Shaping an antibody for the surface of an SCP2 domain-containing protein

A surface that mixes opposite charges with exposed backbone poses a chemical problem: a binder must replace the water it displaces from polar groups without forcing like charges together. The site studied here, on an SCP2 domain-containing protein from a Gemmatimonadota bacterium, spread such a mixture across helix, strands and loops. The binder was an antibody Fv. Every structure and binding effect described here was predicted by computation, not measured.

Target sequence: MLQVLSLRGLLEAIAPELTERLRKAKQATGEIGLRVRGETVGLAWDGERLTVGEGKGDWVEIGQDGVMKMVLGLVPVEQVVEGEREDVAMLRAAFPVQGTATGVWG

Starting antibody: VH: EVQLQQSGAELVRPGASVKLSCTASGFTSNNYIMHWVKQRPEQGLEWIGRIDPKYGDIRYAPKFQDKATITADTSSNTAYLQLSSLTSEDTAVYYCTRIDYTFGKRRHYWGQGTTLTVSS VL: DIQMTQTTSSLSASLGDRVTISCRASQDVKKHLNWYQQKPDGTVKLLIYYASRLHSGVPSRFSGSGSGTDYSLTISNLEQEDIATYFCQQHVDYPYTFGGGTKLEIK

Computed backbone of the complex, before any changes:
Amino acid sequence: MLQVLSLRGLLEAIAPELTERLRKAKQATGEIGLRVRGETVGLAWDGERLTVGEGKGDWVEIGQDGVMKMVLGLVPVEQVVEGEREDVAMLRAAFPVQGTATGVWG
Amino acid sequence: EVQLQQSGAELVRPGASVKLSCTASGFTSNNYIMHWVKQRPEQGLEWIGRIDPKYGDIRYAPKFQDKATITADTSSNTAYLQLSSLTSEDTAVYYCTRIDYTFGKRRHYWGQGTTLTVSS
Amino acid sequence: DIQMTQTTSSLSASLGDRVTISCRASQDVKKHLNWYQQKPDGTVKLLIYYASRLHSGVPSRFSGSGSGTDYSLTISNLEQEDIATYFCQQHVDYPYTFGGGTKLEIK
């Protein structure tokens, strides 16, 4: 039986890559929750290390299909995040579009 | 609570090597970074480098890249600073400092310092 | 390398005073700046991180401010235990660098 990774488990597994992206972007410190189907996972960035845990602060809603699109860099974060956009700068830096040509079906 | 205990003072001759230690005790996190800092009276504080044991990352200031080697033994919660080819410029107090991470929080600790004297 | 400058190397003040210690970076450090206290016995601790956030266990009479290249540490209601040297440090780029320190004495 295949074991399905949780959102928290996925984010913990890629945390080293997210840390590197946030460092290169010189991202301001912050905390944001990612909410998927009622479950919230927190990301906290202190300027040097990203930590993953239970989200206690503000959060943004993401559709379940949107999670993998964001993680794989298939679309800008703004396309999968619902609600207010002014607190997504950290997510934009953590989940950039990854070398995919946009607007071309194929 | 974490406490950092550094190894004792060293008196060494030029050209030798020395290995300083920094042991963490108490309620430690497995998600931490350890830094080494040099202090000379007229020169202030200088960052030597850091080790990130969880992700296997080590970084050095360029000035120390050929002077210092930073290692860690996670089973003993000990980090090491090895200094090679010692000169009088290496006479200083050396601090270890450690940041333990939990979600959204950090605890930053400093060791007591180790005095290294390089004397001919 | 980013140079951190504390132009005041020594400062005297009276108990109960408010003092401000300045730190200037050679380029924008985007608030990735810490303040440390070193007591005369050599004991060092973190006071402020990310320019303005108070570290756990640090008295609220300490505060930090600034952005870009200009930062400051403020100590309100100065106490005898505040005799120390204060260092700023940037951690936005490697190598991390410290200011030269400001020694605070109480007259």

Numbering is sequential along each chain, and antibody residues are marked heavy-chain or light-chain. Each step modified the template, meaning the best design so far.

The first step, lysine in place of heavy-chain Gly104, gave a weaker predicted binder than the template. This CDR-H3 glycine had hydrogen-bonded through its backbone to target Thr51. The variant could not be placed reliably, but a long side chain may have hindered that close approach. Glycine was retained.

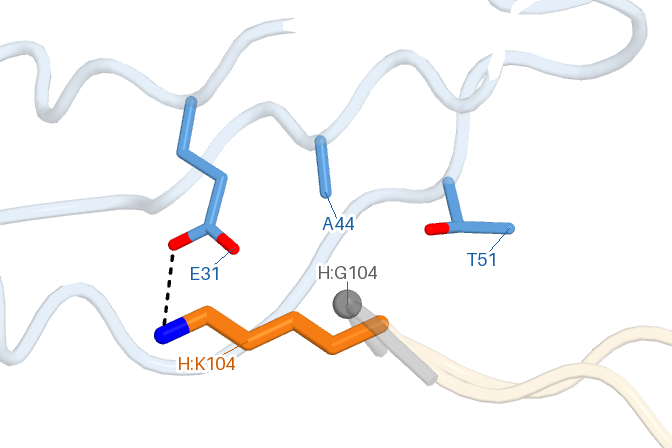
Lysine (orange, new) in place of heavy-chain Gly104 (gray, old), with target Glu31, Ala44 and Thr51 (blue). In every panel, a dashed line is a polar contact in that particular model; the text follows the consensus of the predictions, so the two can differ.

The computed effect of arginine in place of light-chain Tyr50 was a reduction in binding. The CDR-L2 tyrosine had rested against target Ala28 and Thr29. Arginine's position was uncertain, though a flexible, charged chain plausibly covered these small loop residues less well than a ring. The template stood.

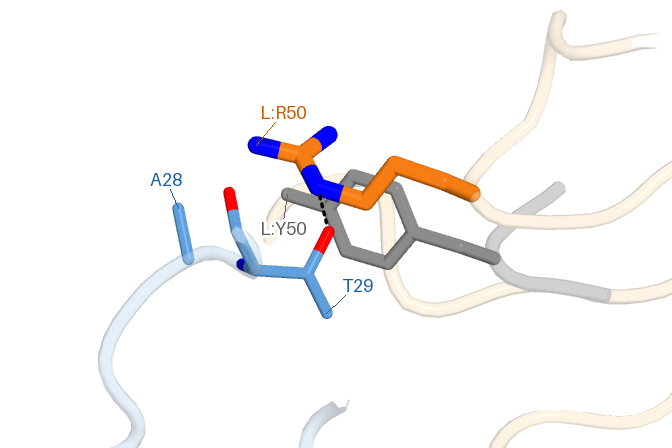
Arginine in place of light-chain Tyr50, with target Ala28 and Thr29.

Incorporating tryptophan in place of heavy-chain Arg50 was predicted to reduce affinity. The CDR-H2 arginine had lain near the like charge of target Arg23, yet exchanging it for a bulky neutral ring did not help. No dependable structure showed why, and the substitution was dropped.

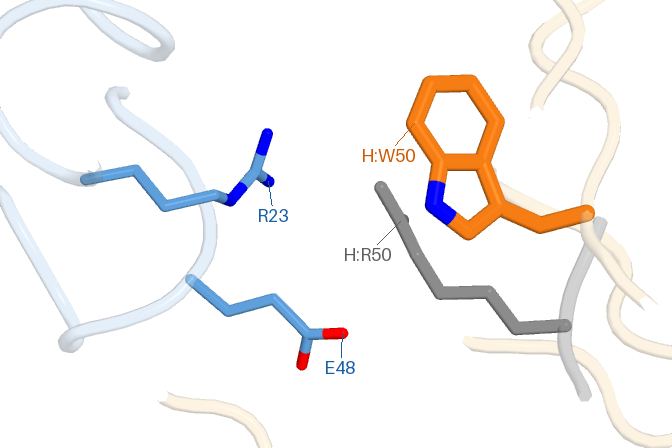
Tryptophan in place of heavy-chain Arg50, with target Arg23 and Glu48.

Arginine in place of heavy-chain Tyr101, within CDR-H3, disfavored modelled binding. Tyrosine had lain against target Asp46 and Arg49. The new geometry was unresolved, but losing the ring and adding positive charge near Arg49 may have outweighed any attraction to Asp46. Tyrosine stayed.

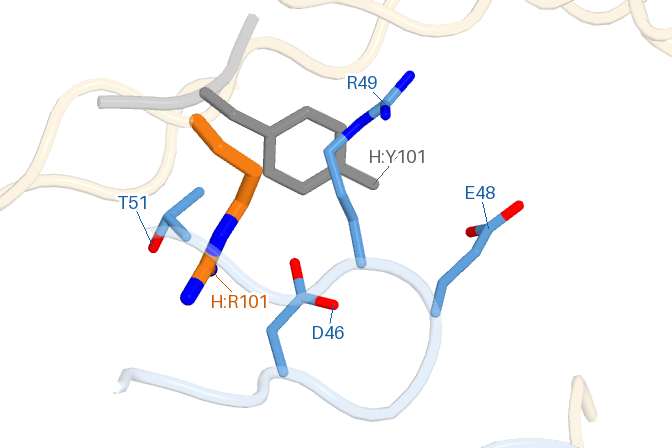
Arginine in place of heavy-chain Tyr101, overlaid on the template's pose, with target Asp46, Glu48, Arg49 and Thr51.

As a variant of the template, leucine in place of light-chain Tyr50 was a weaker predicted binder and was set aside. Its fit against target Ala28 and Thr29 could not be established. Since both charged and aliphatic replacements fared worse, tyrosine's flat ring or hydroxyl probably mattered.

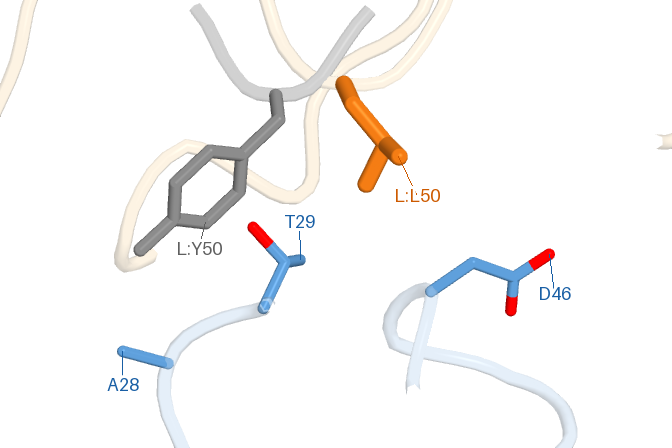
Leucine in place of light-chain Tyr50, with target Ala28, Thr29 and Asp46.

Judged against the template, the expected effect of aspartate in place of heavy-chain Arg50 was reduced binding. Charge reversal might have relieved repulsion from target Arg23, but no trustworthy arrangement emerged. Together with the tryptophan result, this suggested that arginine had a role its target contacts did not reveal, and it remained.

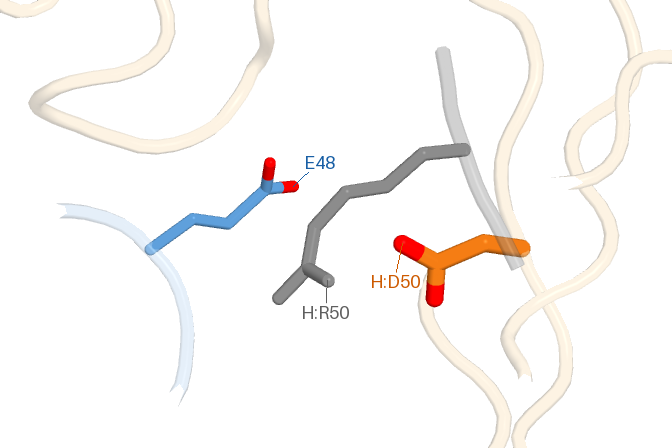
Aspartate in place of heavy-chain Arg50, with target Glu48.

Introducing aspartate in place of heavy-chain Asn31 was predicted to boost affinity. In CDR-H1, a hydrogen bond to target Arg49 became a salt bridge. Adding complementary charge with little change in shape apparently outweighed the loss of another salt bridge, between light-chain Asp93 and target Lys26. This variant became the template.

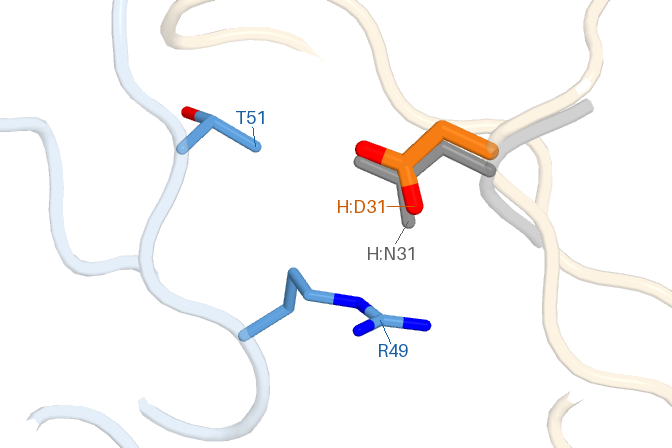
Aspartate in place of heavy-chain Asn31, with target Arg49 and Thr51.

Arginine in place of heavy-chain Asp52, within CDR-H2, strongly disfavored computed binding. Aspartate had formed a salt bridge with target Arg49. Although the variant's placement was unreliable, turning attraction into repulsion was a likely cause. Aspartate was kept.

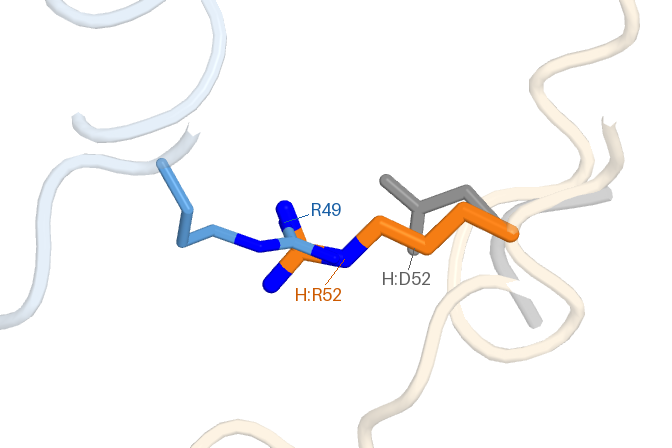
Arginine in place of heavy-chain Asp52, overlaid on the template's pose, with target Arg49.

Threonine in place of light-chain Arg53 gave a binder predicted to be about as effective as the template. The CDR-L2 arginine had hydrogen-bonded to target Thr29, whereas threonine made no lasting contact, suggesting that the bond contributed little on balance. The template was unchanged.

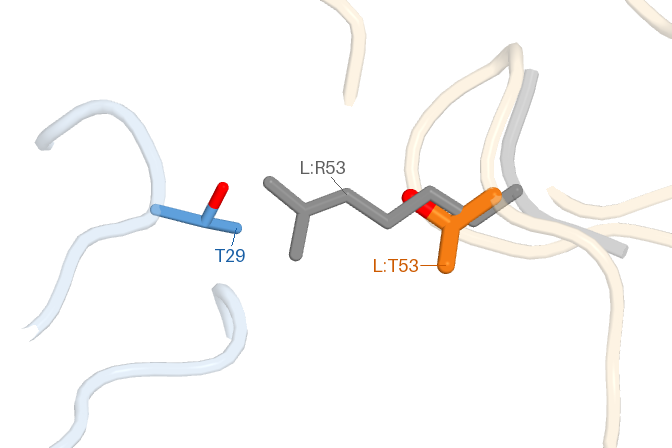
Threonine in place of light-chain Arg53, with target Thr29.

The modelled effect of leucine in place of light-chain Arg53 was an improvement in binding. Like threonine, leucine gave up the hydrogen bond to target Thr29 and found no persistent partner, so the contacts did not explain its advantage. It was carried forward alongside heavy-chain Asp31.

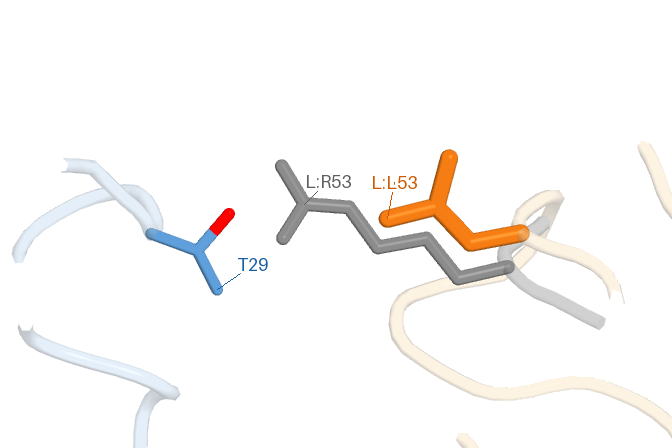
Leucine in place of light-chain Arg53, with target Thr29.

Incorporating phenylalanine in place of light-chain His32 left predicted affinity about the same. In CDR-L1, a hydrogen bond to the backbone of target Gln27 gave way to packing against target Gln27, Ala28, Thr29 and Gly47. Meanwhile, light-chain Tyr50 lost contact with target Ala28, and heavy-chain Lys54 approached the like charge of target Arg49. Gains and losses may have cancelled, and histidine stayed.

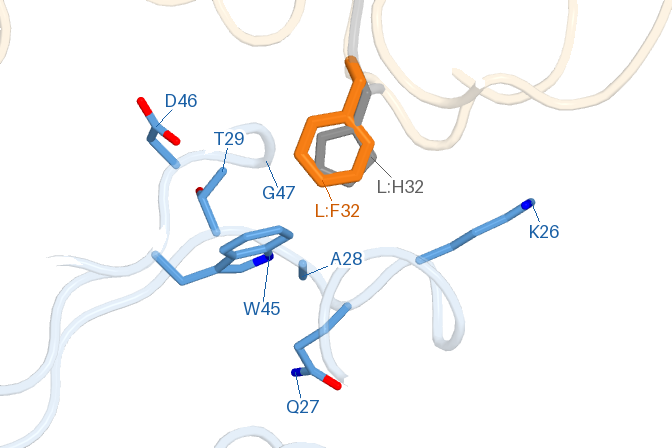
Phenylalanine in place of light-chain His32, with target residues including Gln27, Ala28, Thr29 and Gly47.

Tyrosine in place of heavy-chain Ser29, within CDR-H1, strongly disfavored predicted binding and was discarded. Neither residue touched the target consistently, although light-chain Tyr96 lost its packing against target Glu48. The contacts hardly explained so large an effect; the bulkier ring may have disturbed its own loop.

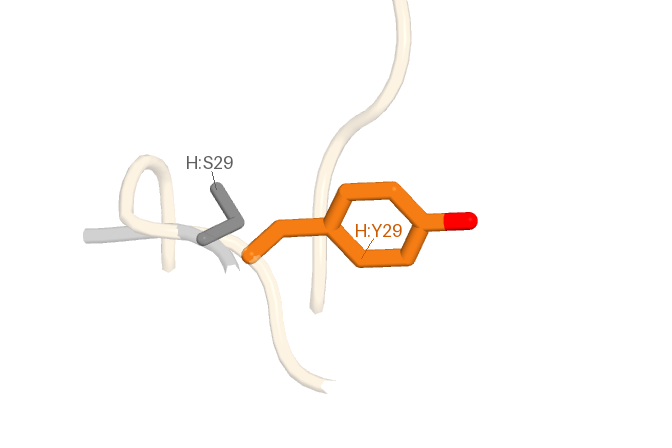
Tyrosine in place of heavy-chain Ser29, with no target residue near enough to draw.

The computed effect of lysine in place of heavy-chain His35 was a reduction in binding. This CDR-H1 position exchanged a hydrogen bond to target Glu48 for a salt bridge, while heavy-chain Phe103 lost contact with target Glu54. The new ion pair may not have repaid the cost of stripping water from lysine. Histidine was retained.

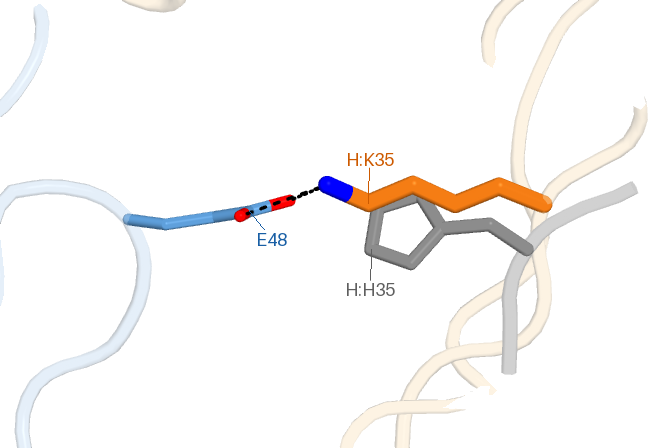
Lysine in place of heavy-chain His35, with target Glu48.

Incorporating threonine in place of heavy-chain Ile99 together with tyrosine in place of light-chain His91 was predicted to boost affinity. In CDR-H3, isoleucine had only grazed target Glu48, and threonine made no sustained contact. In CDR-L3, histidine had rested on target Gly47, whereas tyrosine lay against Glu48.

Elsewhere, light-chain His32 gained packing against target Lys26 and a hydrogen bond to the backbone of target Gly47, and heavy-chain Gly104 recovered its backbone bond to target Thr51. Heavy-chain Lys54 and Tyr55 lost their polar links to target Glu12, and that tyrosine also left target Ala15. The antibody may have settled more snugly on the loops and strand at the expense of the helix. Neither substitution could be credited alone, and both entered the template.

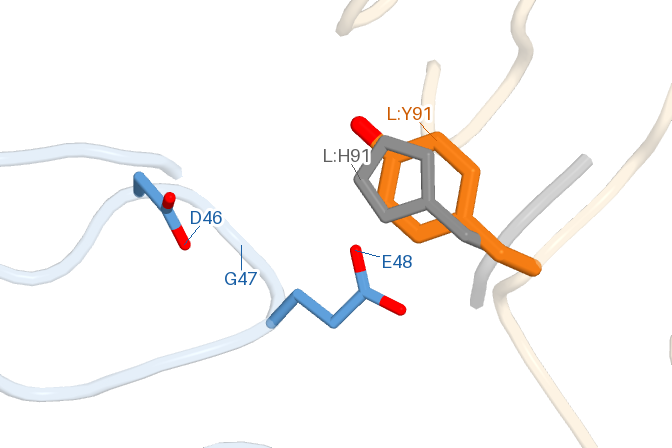
Tyrosine in place of light-chain His91, with target Asp46, Gly47 and Glu48.

With tyrosine in place of both heavy-chain Arg106 and light-chain Val92, the variant was a far weaker predicted binder than the template. The CDR-H3 arginine had formed salt bridges with target Asp46 and Glu48, whereas its replacement merely leaned on Asp46. The CDR-L3 tyrosine kept valine's packing against target Lys26 and added a backbone hydrogen bond, and heavy-chain Tyr101 gained packing and a hydrogen bond with target Asp46.

However, light-chain Lys30 and His32 parted from target Lys26 and Gly47, respectively, and heavy-chain Lys54 neared target Arg49. The lost salt bridges were a plausible cause, but the substitutions were not tested separately. Neither was kept.

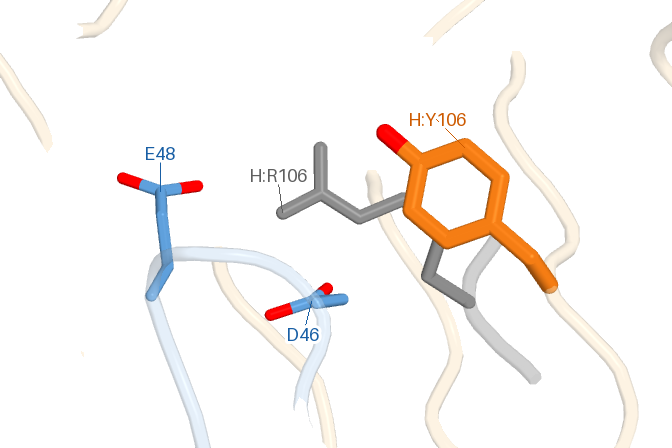
Tyrosine in place of heavy-chain Arg106, with target Asp46 and Glu48.

The best design overall carried heavy-chain Asp31 and Thr99 with light-chain Leu53 and Tyr91. Its predicted binding was far better than that of the starting antibody, and its interface was modelled with moderate confidence.

Final antibody: VH: EVQLQQSGAELVRPGASVKLSCTASGFTSNDYIMHWVKQRPEQGLEWIGRIDPKYGDIRYAPKFQDKATITADTSSNTAYLQLSSLTSEDTAVYYCTRTDYTFGKRRHYWGQGTTLTVSS VL: DIQMTQTTSSLSASLGDRVTISCRASQDVKKHLNWYQQKPDGTVKLLIYYASLLHSGVPSRFSGSGSGTDYSLTISNLEQEDIATYFCQQYVDYPYTFGGGTKLEIK

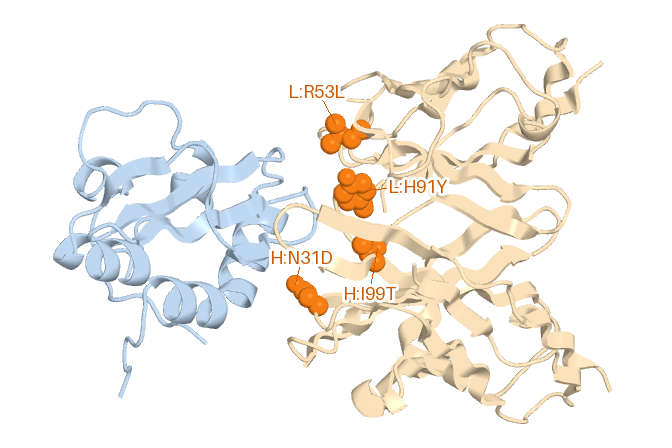
The final complex, with the target pale blue, the antibody pale orange and the substituted side chains as orange spheres.

For this target, the predictions favored acidic side chains at heavy-chain positions 31 and 52, facing target Arg49, and tyrosines at heavy-chain 101 and light-chain 50. They favored glycine at heavy-chain 104, beside target Thr51, and the best model paired heavy-chain Arg106 with target Asp46 and Glu48. Heavy-chain Phe103 lay across the target's strands and heavy-chain Arg59 bridged to target Glu20, although neither was varied. Light-chain Leu53 was preferred without an evident contact, heavy-chain Thr99 and light-chain Tyr91 were supported as a pair, and light-chain position 32 accepted histidine or phenylalanine.

The predictions argued against positive charge at heavy-chain positions 35, 52, 101 and 104, a large ring at heavy-chain 29, and the joint placement of tyrosines at heavy-chain 106 and light-chain 92. They also favored keeping heavy-chain Arg50 despite the like charges nearby. Matching charges appeared most useful when the side chain's existing shape was preserved.